Client: The target is an acyl-CoA thioesterase from Eubacteriales: MRKYETEIRVIYADTDAMGIVYHTNYIKWFEAGRNEYLRQIGYPYSRLEEEGVWLPVAAVNCEYKAPARYDDILLIQTGVAEMKAATVIIKYEIYNKETGELLVTGNSKHAITDPQLKPIRLKKVNPDLFERIMSDI

The starting nanobody is: EVQLVESGGGLVQAGGSLRLSCVASGIVIEDRELAWYRQPPGNERDWVATIAESMHFYADSVKGRFTVSRDNAKNTLYLQMNSLEPEDTATYYCWDEDENIWGQGTLVTVSS

Backbone model:
């Protein structure tokens, strides 16, 4: 599985009063990693939408290993773990850049649909995107 | 060999309910992406519902009335149809996207 990397610097808005990252922000950062993954493979979300492909989120799972703090630099590694006919499973790992410590792991499950939320077979409707994703698994 | 066999169709009065079954063999339906389609008399097949992972999707015409589900122990996909209307009259098919395989269909007739 090829992984794509994004950096985020933790700001006070991401933290509680003690400067510890509030846990819901990791899900937001999964989304940032997912968006950057799509951009780096040549299919930013805007292109997907223009080509009639939507990726609604069905589930997000998150496991918190260690805290992150204000001003930490986080490395978000994102990759596709599994591609089914009309669903995709994306895996995330978040590290502290300076220490190398694994902070968070998780995944998200997405339907592959048209704009009316009807499931579509990506291999059939966008074979270039399908093959591009499959080359990295 | 992969096969899908629908059953549970029949004649029902408007406002009534039916439960369709689609029994799979040659595959394990757990985590597969499966759908119901229907073909009204003299018309093309229309999408009805899809089950994929924990997600359930419905055509606008059946939202709130139909429920798709599966029983992994029985290797069976279900379509619960409530508040049936005459326009729901069709042959209903189950479909396995991964194998691109259709069942034989089961006829549902809704009388006014």
């Amino acid at each position: 599985m090829r992984k794509y990397e994004t950096e985020i610097r933790v700001i006070y808005a991401d933290t509680d009063a003690m400067g510890i990252v509030y846990h819901t922000n990791y899900i937001k950062w999964f989304e940032a990693g997912r968006n950057e993954y799509l951009r780096q493979i040549g299919y930013p979300y805007s292109r997907l939408e223009e080509e009639g492909v939507w990726l609604p989120v069905a589930a997000v799972n998150c496991e918190y290993k260690a805290p992150a703090r204000y001003d930490d630099i986080l490395l978000i590694q994102t990759g596709v773990a599994e591609m089914k006919a009309a669903t995709v499973i994306i895996k995330y790992e978040i590290y502290n850049k300076e220490t190398g410590e694994l902070l968070v792991t998780g995944n998200s499950k997405h339907a592959i649909t048209d704009p009316q939320l009807k499931p579509i077979r990506l291999k059939k409707v966008n074979p270039d995107l399908f093959e591009r994703i499959m080359s990295d698994i | 060999e992969v096969q899908l066999v629908e059953s549970g169709g029949g004649l029902v009065q408007a406002g009534g309910s039916l439960r369709l079954s689609c029994v799979a063999s040659g595959i394990v339906i757990e985590d597969r992406e499966l759908a119901w389609y229907r073909q009204p008399p003299g018309n093309e097949r229309d999408w009805v519902a899809t089950i994929a992972e924990s997600m359930h999707f419905y055509a606008d015409s059946v939202k709130g009335r139909f429920t798709v589900s599966r029983d992994n122990a029985k290797n069976t996909l279900y379509l619960q149809m409530n508040s049936l209307e005459p326009e729901d009259t069709a042959t209903y098919y189950c479909w396995d996207e991964d194998e691109n395989i259709w069942g034989q269909g089961t006829l549902v007739t809704v009388s006014s």

Consultant: Every structure and every verdict on binding here is predicted from a modelled interface, not measured.

Client: Numbering sequentially along each chain, what does D to E at position 98 of the binder do?

Consultant: Predicted affinity stays about the same. This CDR3 residue only grazes target A85, and the longer glutamate merely brushes K84 as well. The starting design remains the current lead.

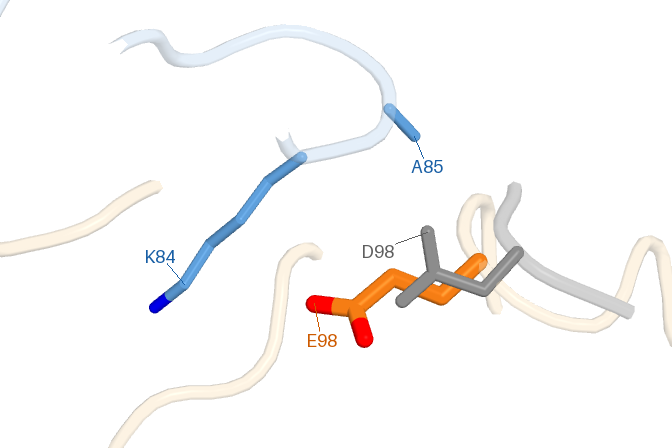
D to E at position 98 near target K84 and A85, with the old side chain gray, the new one orange and target residues blue. Here and below, any dashes link polar atoms that lie close in one sampled model; some don't hold up in repeat predictions, and the text doesn't count them.

Client: What about E to L at position 33, in CDR1?

Consultant: The modelled interaction gets much stronger, making this the current lead. Binder E33 hydrogen-bonds to the backbone of target A85, A86 and T87, and to the T87 side chain. Leucine gives up those bonds and simply rests against A86. The pose shifts: binder W47, E53 and F57 gain contacts with target L117, A58 and P56 respectively, while other contacts go, including E53's salt bridge to target K84. The benefit may come from this reseating more than from leucine's own contact.

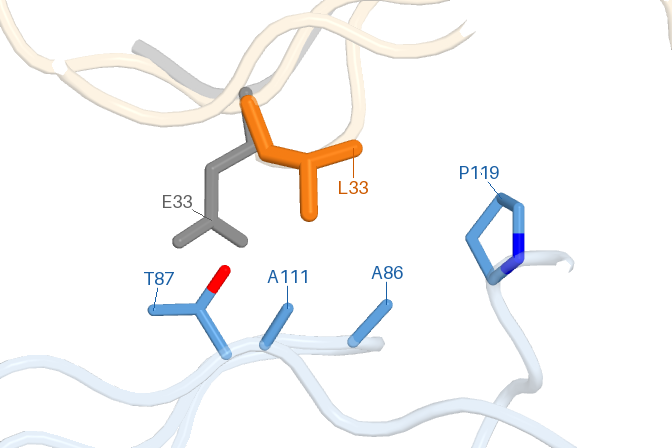
E to L at position 33 near target A86, T87, A111 and P119, with the old binder laid onto the new pose.

Client: And F to Y at position 57 with E to D at position 97?

Consultant: Predicted affinity is higher, and both changes carry forward. In the shifted pose, binder E97 in CDR3 supplies the hydrogen bonds to target A85, A86 and T87. The shorter aspartate keeps them, except the one to T87's backbone, and may draw CDR3 closer, since binder W95 now meets target A85 and A86. In CDR2, Y57 retains target L117 but loses P56. Neither change can be credited alone.

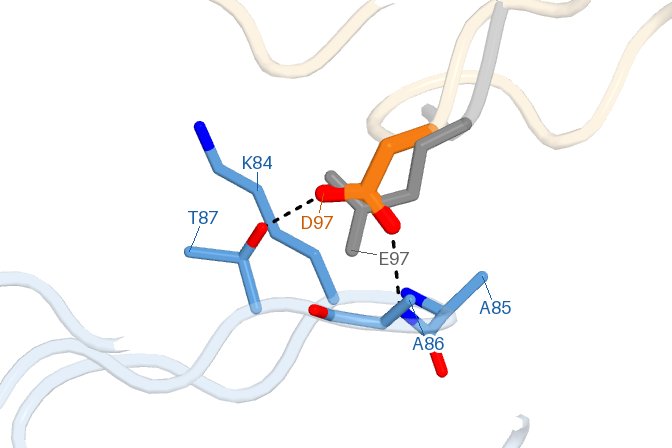
E to D at position 97, with target K84, A85, A86 and T87.

Client: How does L to I at position 33 fare?

Consultant: This variant is far less likely to bind, by the model. In the current lead, L33 touches target A111, whereas isoleucine meets A86 and P119. Binder W95 loses target A85, and binder D97 loses its bond to that residue's backbone. Isoleucine branches closer to the main chain, so shape seems to matter beyond hydrophobicity.

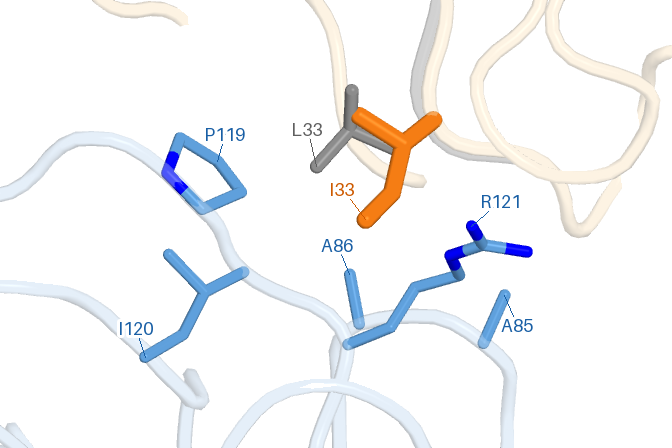
L to I at position 33 near target A85, A86 and P119, with the old binder laid onto the new pose.

Client: What of L to D at position 33 with D to G at position 97?

Consultant: Predicted affinity is much lower. Binder D33 hydrogen-bonds to target A86 and T87, but G97, having no side chain, gives up aspartate's bonds, and binder W95 and N100 both lose target A85. Moving the acid to CDR1 apparently cannot replace the previous arrangement, though either change could be responsible.

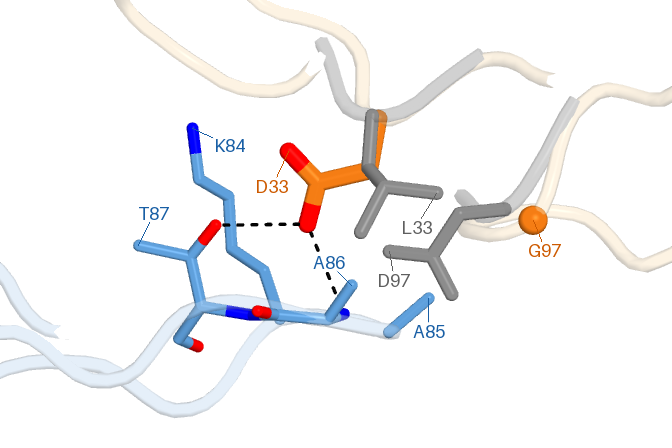
L to D at position 33 and D to G at position 97 near target K84 through T87, with the old binder laid onto the new pose.

Client: And E to L at position 53 with N to W at position 100?

Consultant: The modelled interaction gets weaker. In CDR2, L53 still lies against target A58, A59 and K109, but cannot form glutamate's salt bridge to K109. In CDR3, W100 adds target R121, while binder W95 loses target A85 and A86, and binder D97 loses its A85 backbone bond. The cost could lie in the missing charge, the added bulk or both.

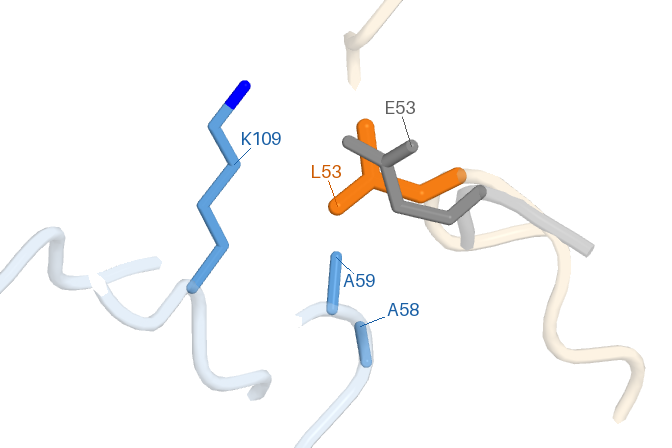
E to L at position 53, with target A58, A59 and K109.

Client: What happens with A to Y at position 52?

Consultant: Binding becomes more likely, by the model, and this variant is now the current lead. Alanine in this CDR2 position hardly reaches target A58. Tyrosine spreads across target A58, T87, K109, H110 and A111, plausibly covering strand surface that alanine leaves open. Binder L33 also gains target T87, and binder W95 gains target P119.

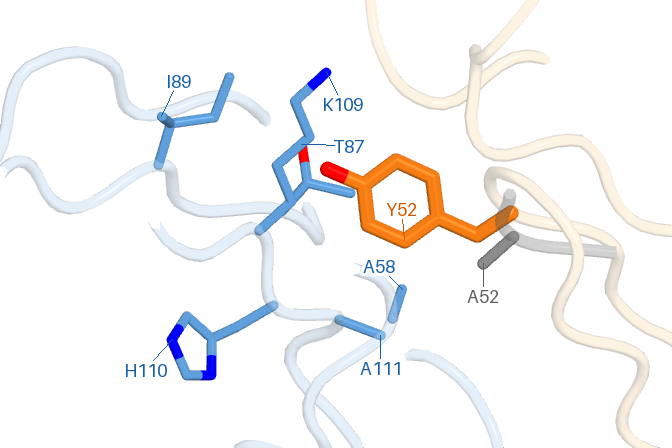
A to Y at position 52, with target A58, T87, K109, H110 and A111.

Client: How about V to S at position 28 with D to E at position 98?

Consultant: Predicted affinity is essentially unchanged, so neither is kept. Position 28, in CDR1, has no steady target contact either way. Binder D98 now forms a salt bridge with target K84, and glutamate preserves it.

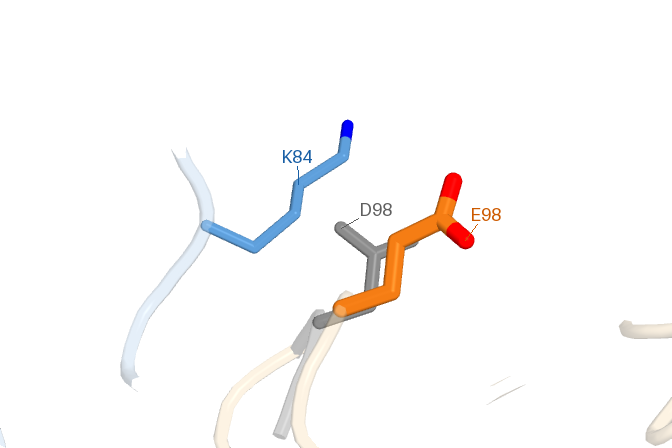
D to E at position 98, with target K84.

Client: And D to E at position 98 alone, on this lead?

Consultant: The modelled interaction holds level. Both acids pair with target K84, whose long, flexible side chain probably accommodates either length.

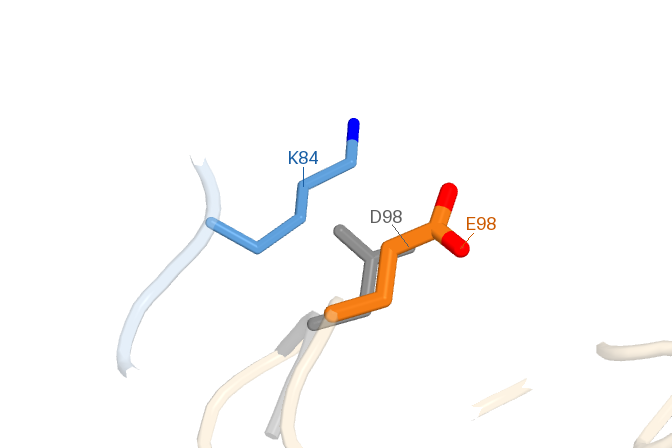
D to E at position 98, beside target K84.

Client: What does N to Y at position 100 do?

Consultant: The variant is about as likely to bind, by the model. Asparagine only skims target R121, while tyrosine lies against it and hydrogen-bonds to it. However, target K84 loses its salt bridge with binder D98 and sits near the similarly charged binder R32, so gains and losses may cancel.

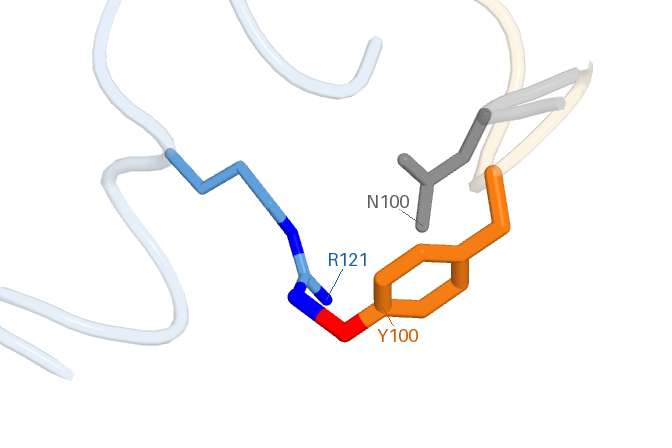
N to Y at position 100, with target R121.

Client: And Y to L at position 57?

Consultant: There is little difference in predicted affinity. In the current lead, Y57 touches target P56 and L117, and leucine keeps only L117. An aromatic ring seems dispensable here, but Y57 stays.

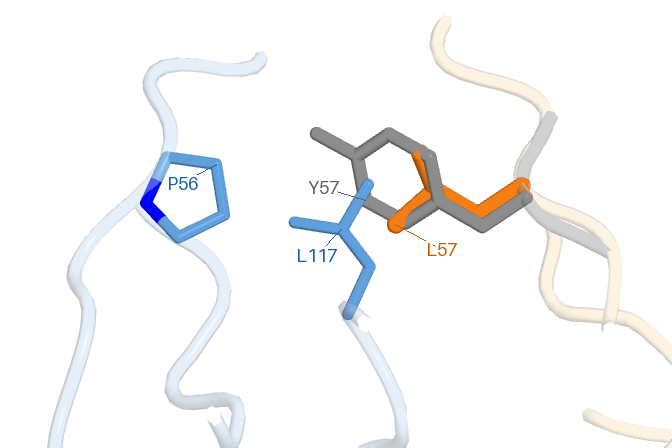
Y to L at position 57, with target P56 and L117.

Client: What about L to V at position 33 with D to L at position 98?

Consultant: The modelled interaction gets far weaker. Binder position 33 trades target T87 for P119, and binder L98 touches target K84 without a salt bridge. Binder D97 also loses hydrogen bonds to target A85 and T87. Valine branches like isoleucine, suggesting a similar problem of shape, although the lost charge may contribute.

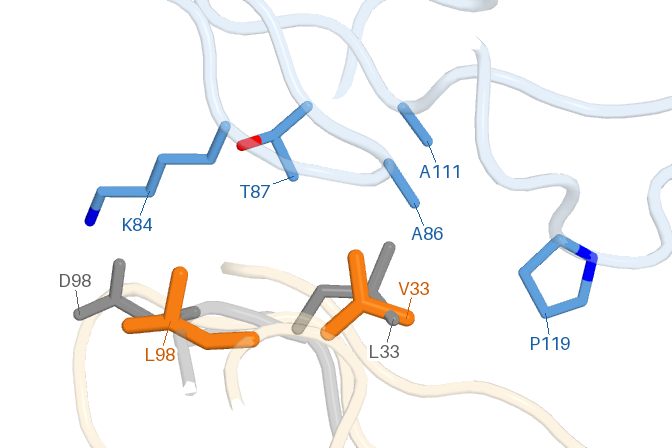
L to V at position 33 and D to L at position 98, with target K84, T87 and P119.

Client: How does D to G at position 31 with D to E at position 98 fare?

Consultant: Predicted affinity is comparable, and the current lead stands. Neither residue at CDR1 position 31 makes a lasting target contact. Binder E98 keeps the salt bridge to target K84, though it also approaches the target's negatively charged E82.

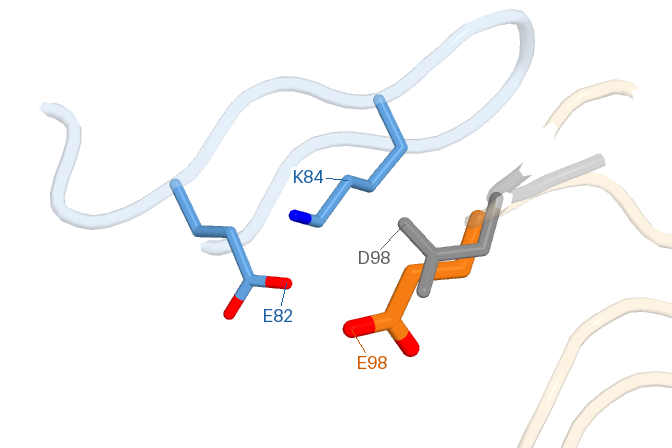
D to E at position 98, with target E82 and K84.

Client: And Y to S at position 52 with N to V at position 100?

Consultant: By the model, this variant is less likely to bind. Serine gives up tyrosine's broad contact with the strands and only brushes target A58. Binder position 100 is marginal before and after, so losing the ring is the likelier cause, though it is not isolated.

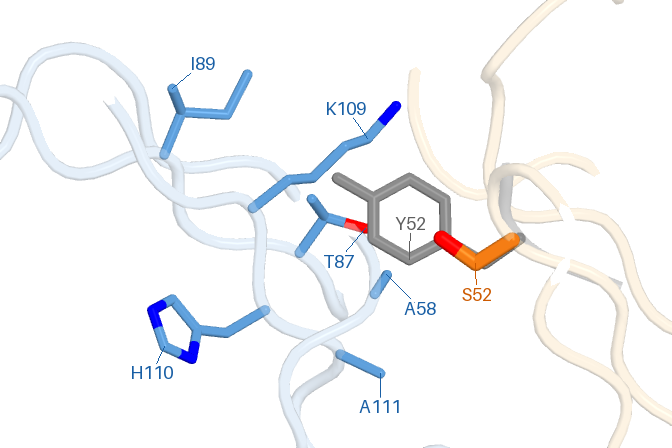
Y to S at position 52, with target A58, T87, K109, H110 and A111.

Client: What about Y to I at position 52?

Consultant: The modelled interaction is about as strong, and Y52 stays. Isoleucine loses target T87 and H110 but still covers A58, K109 and A111. A sizeable nonpolar side chain appears to be enough.

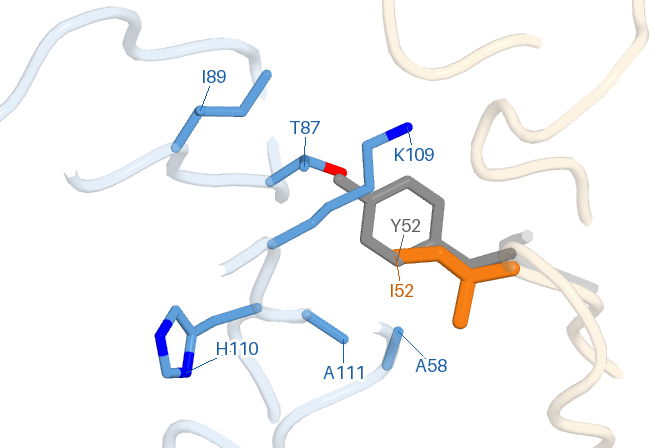
Y to I at position 52, with target A58, T87, K109, H110 and A111.

Client: And E to W at position 53 with M to I at position 55?

Consultant: Predicted affinity hardly moves, so neither is adopted. Binder W53 keeps target A58, A59 and K109 without the salt bridge, and binder I55 touches A58 as methionine does. A new hydrogen bond from binder S54 to the A58 backbone may compensate. The K109 salt bridge therefore looks replaceable.

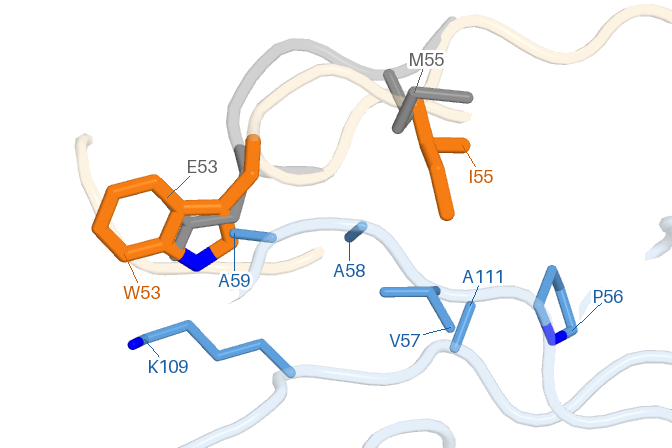
E to W at position 53 and M to I at position 55, with target A58, A59 and K109.

Client: What comes of Y to N at position 52 with Y to E at position 57?

Consultant: Predicted affinity is lower. Binder N52 scarcely reaches target A58 and A111, while binder E57 loses target P56 and puts a charge beside the nonpolar L117. Both swap a broad ring for a smaller polar group, and either could account for the drop.

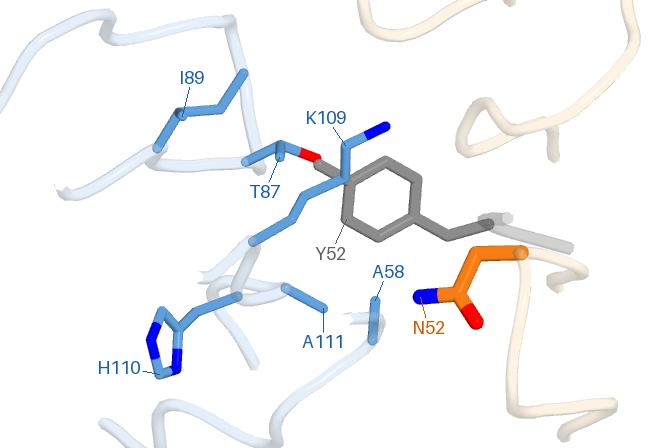
Y to N at position 52, with target A58, T87, K109, H110 and A111.

Client: Which design comes out best overall?

Consultant: The one with E to L at position 33, A to Y at position 52, F to Y at position 57 and E to D at position 97. Its predicted affinity is far higher than the starting design's, and its interface is modelled with confidence. Its sequence is: EVQLVESGGGLVQAGGSLRLSCVASGIVIEDRLLAWYRQPPGNERDWVATIYESMHYYADSVKGRFTVSRDNAKNTLYLQMNSLEPEDTATYYCWDDDENIWGQGTLVTVSS

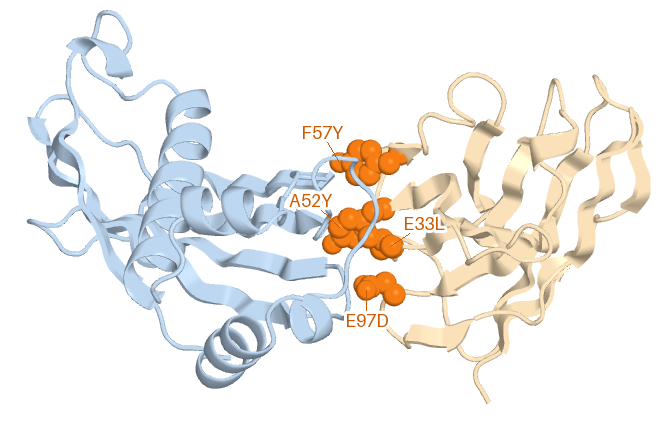
The final complex, with the target pale blue, the binder pale orange and side chains that differ from the start as orange spheres.

Client: So what does this target want from a binder?

Consultant: The predictions favor leucine at binder position 33, beside target T87, and a large, mostly nonpolar side chain such as tyrosine or isoleucine at 52, over target A58, K109 and A111. In CDR3, they favor aspartate at 97 to hydrogen-bond with target A85, A86 and T87, supported by binder W95, and accept either acid at 98 opposite target K84. Binder framework residue W47 covers target L117, K118 and P119, with tyrosine or leucine at binder position 57 also meeting L117. Binder positions 53, 55 and 100 allow some variation.

The predictions argue against isoleucine or glutamate at 33. From paired changes, they also caution against valine or aspartate there, small polar residues at 52 and glycine at 97.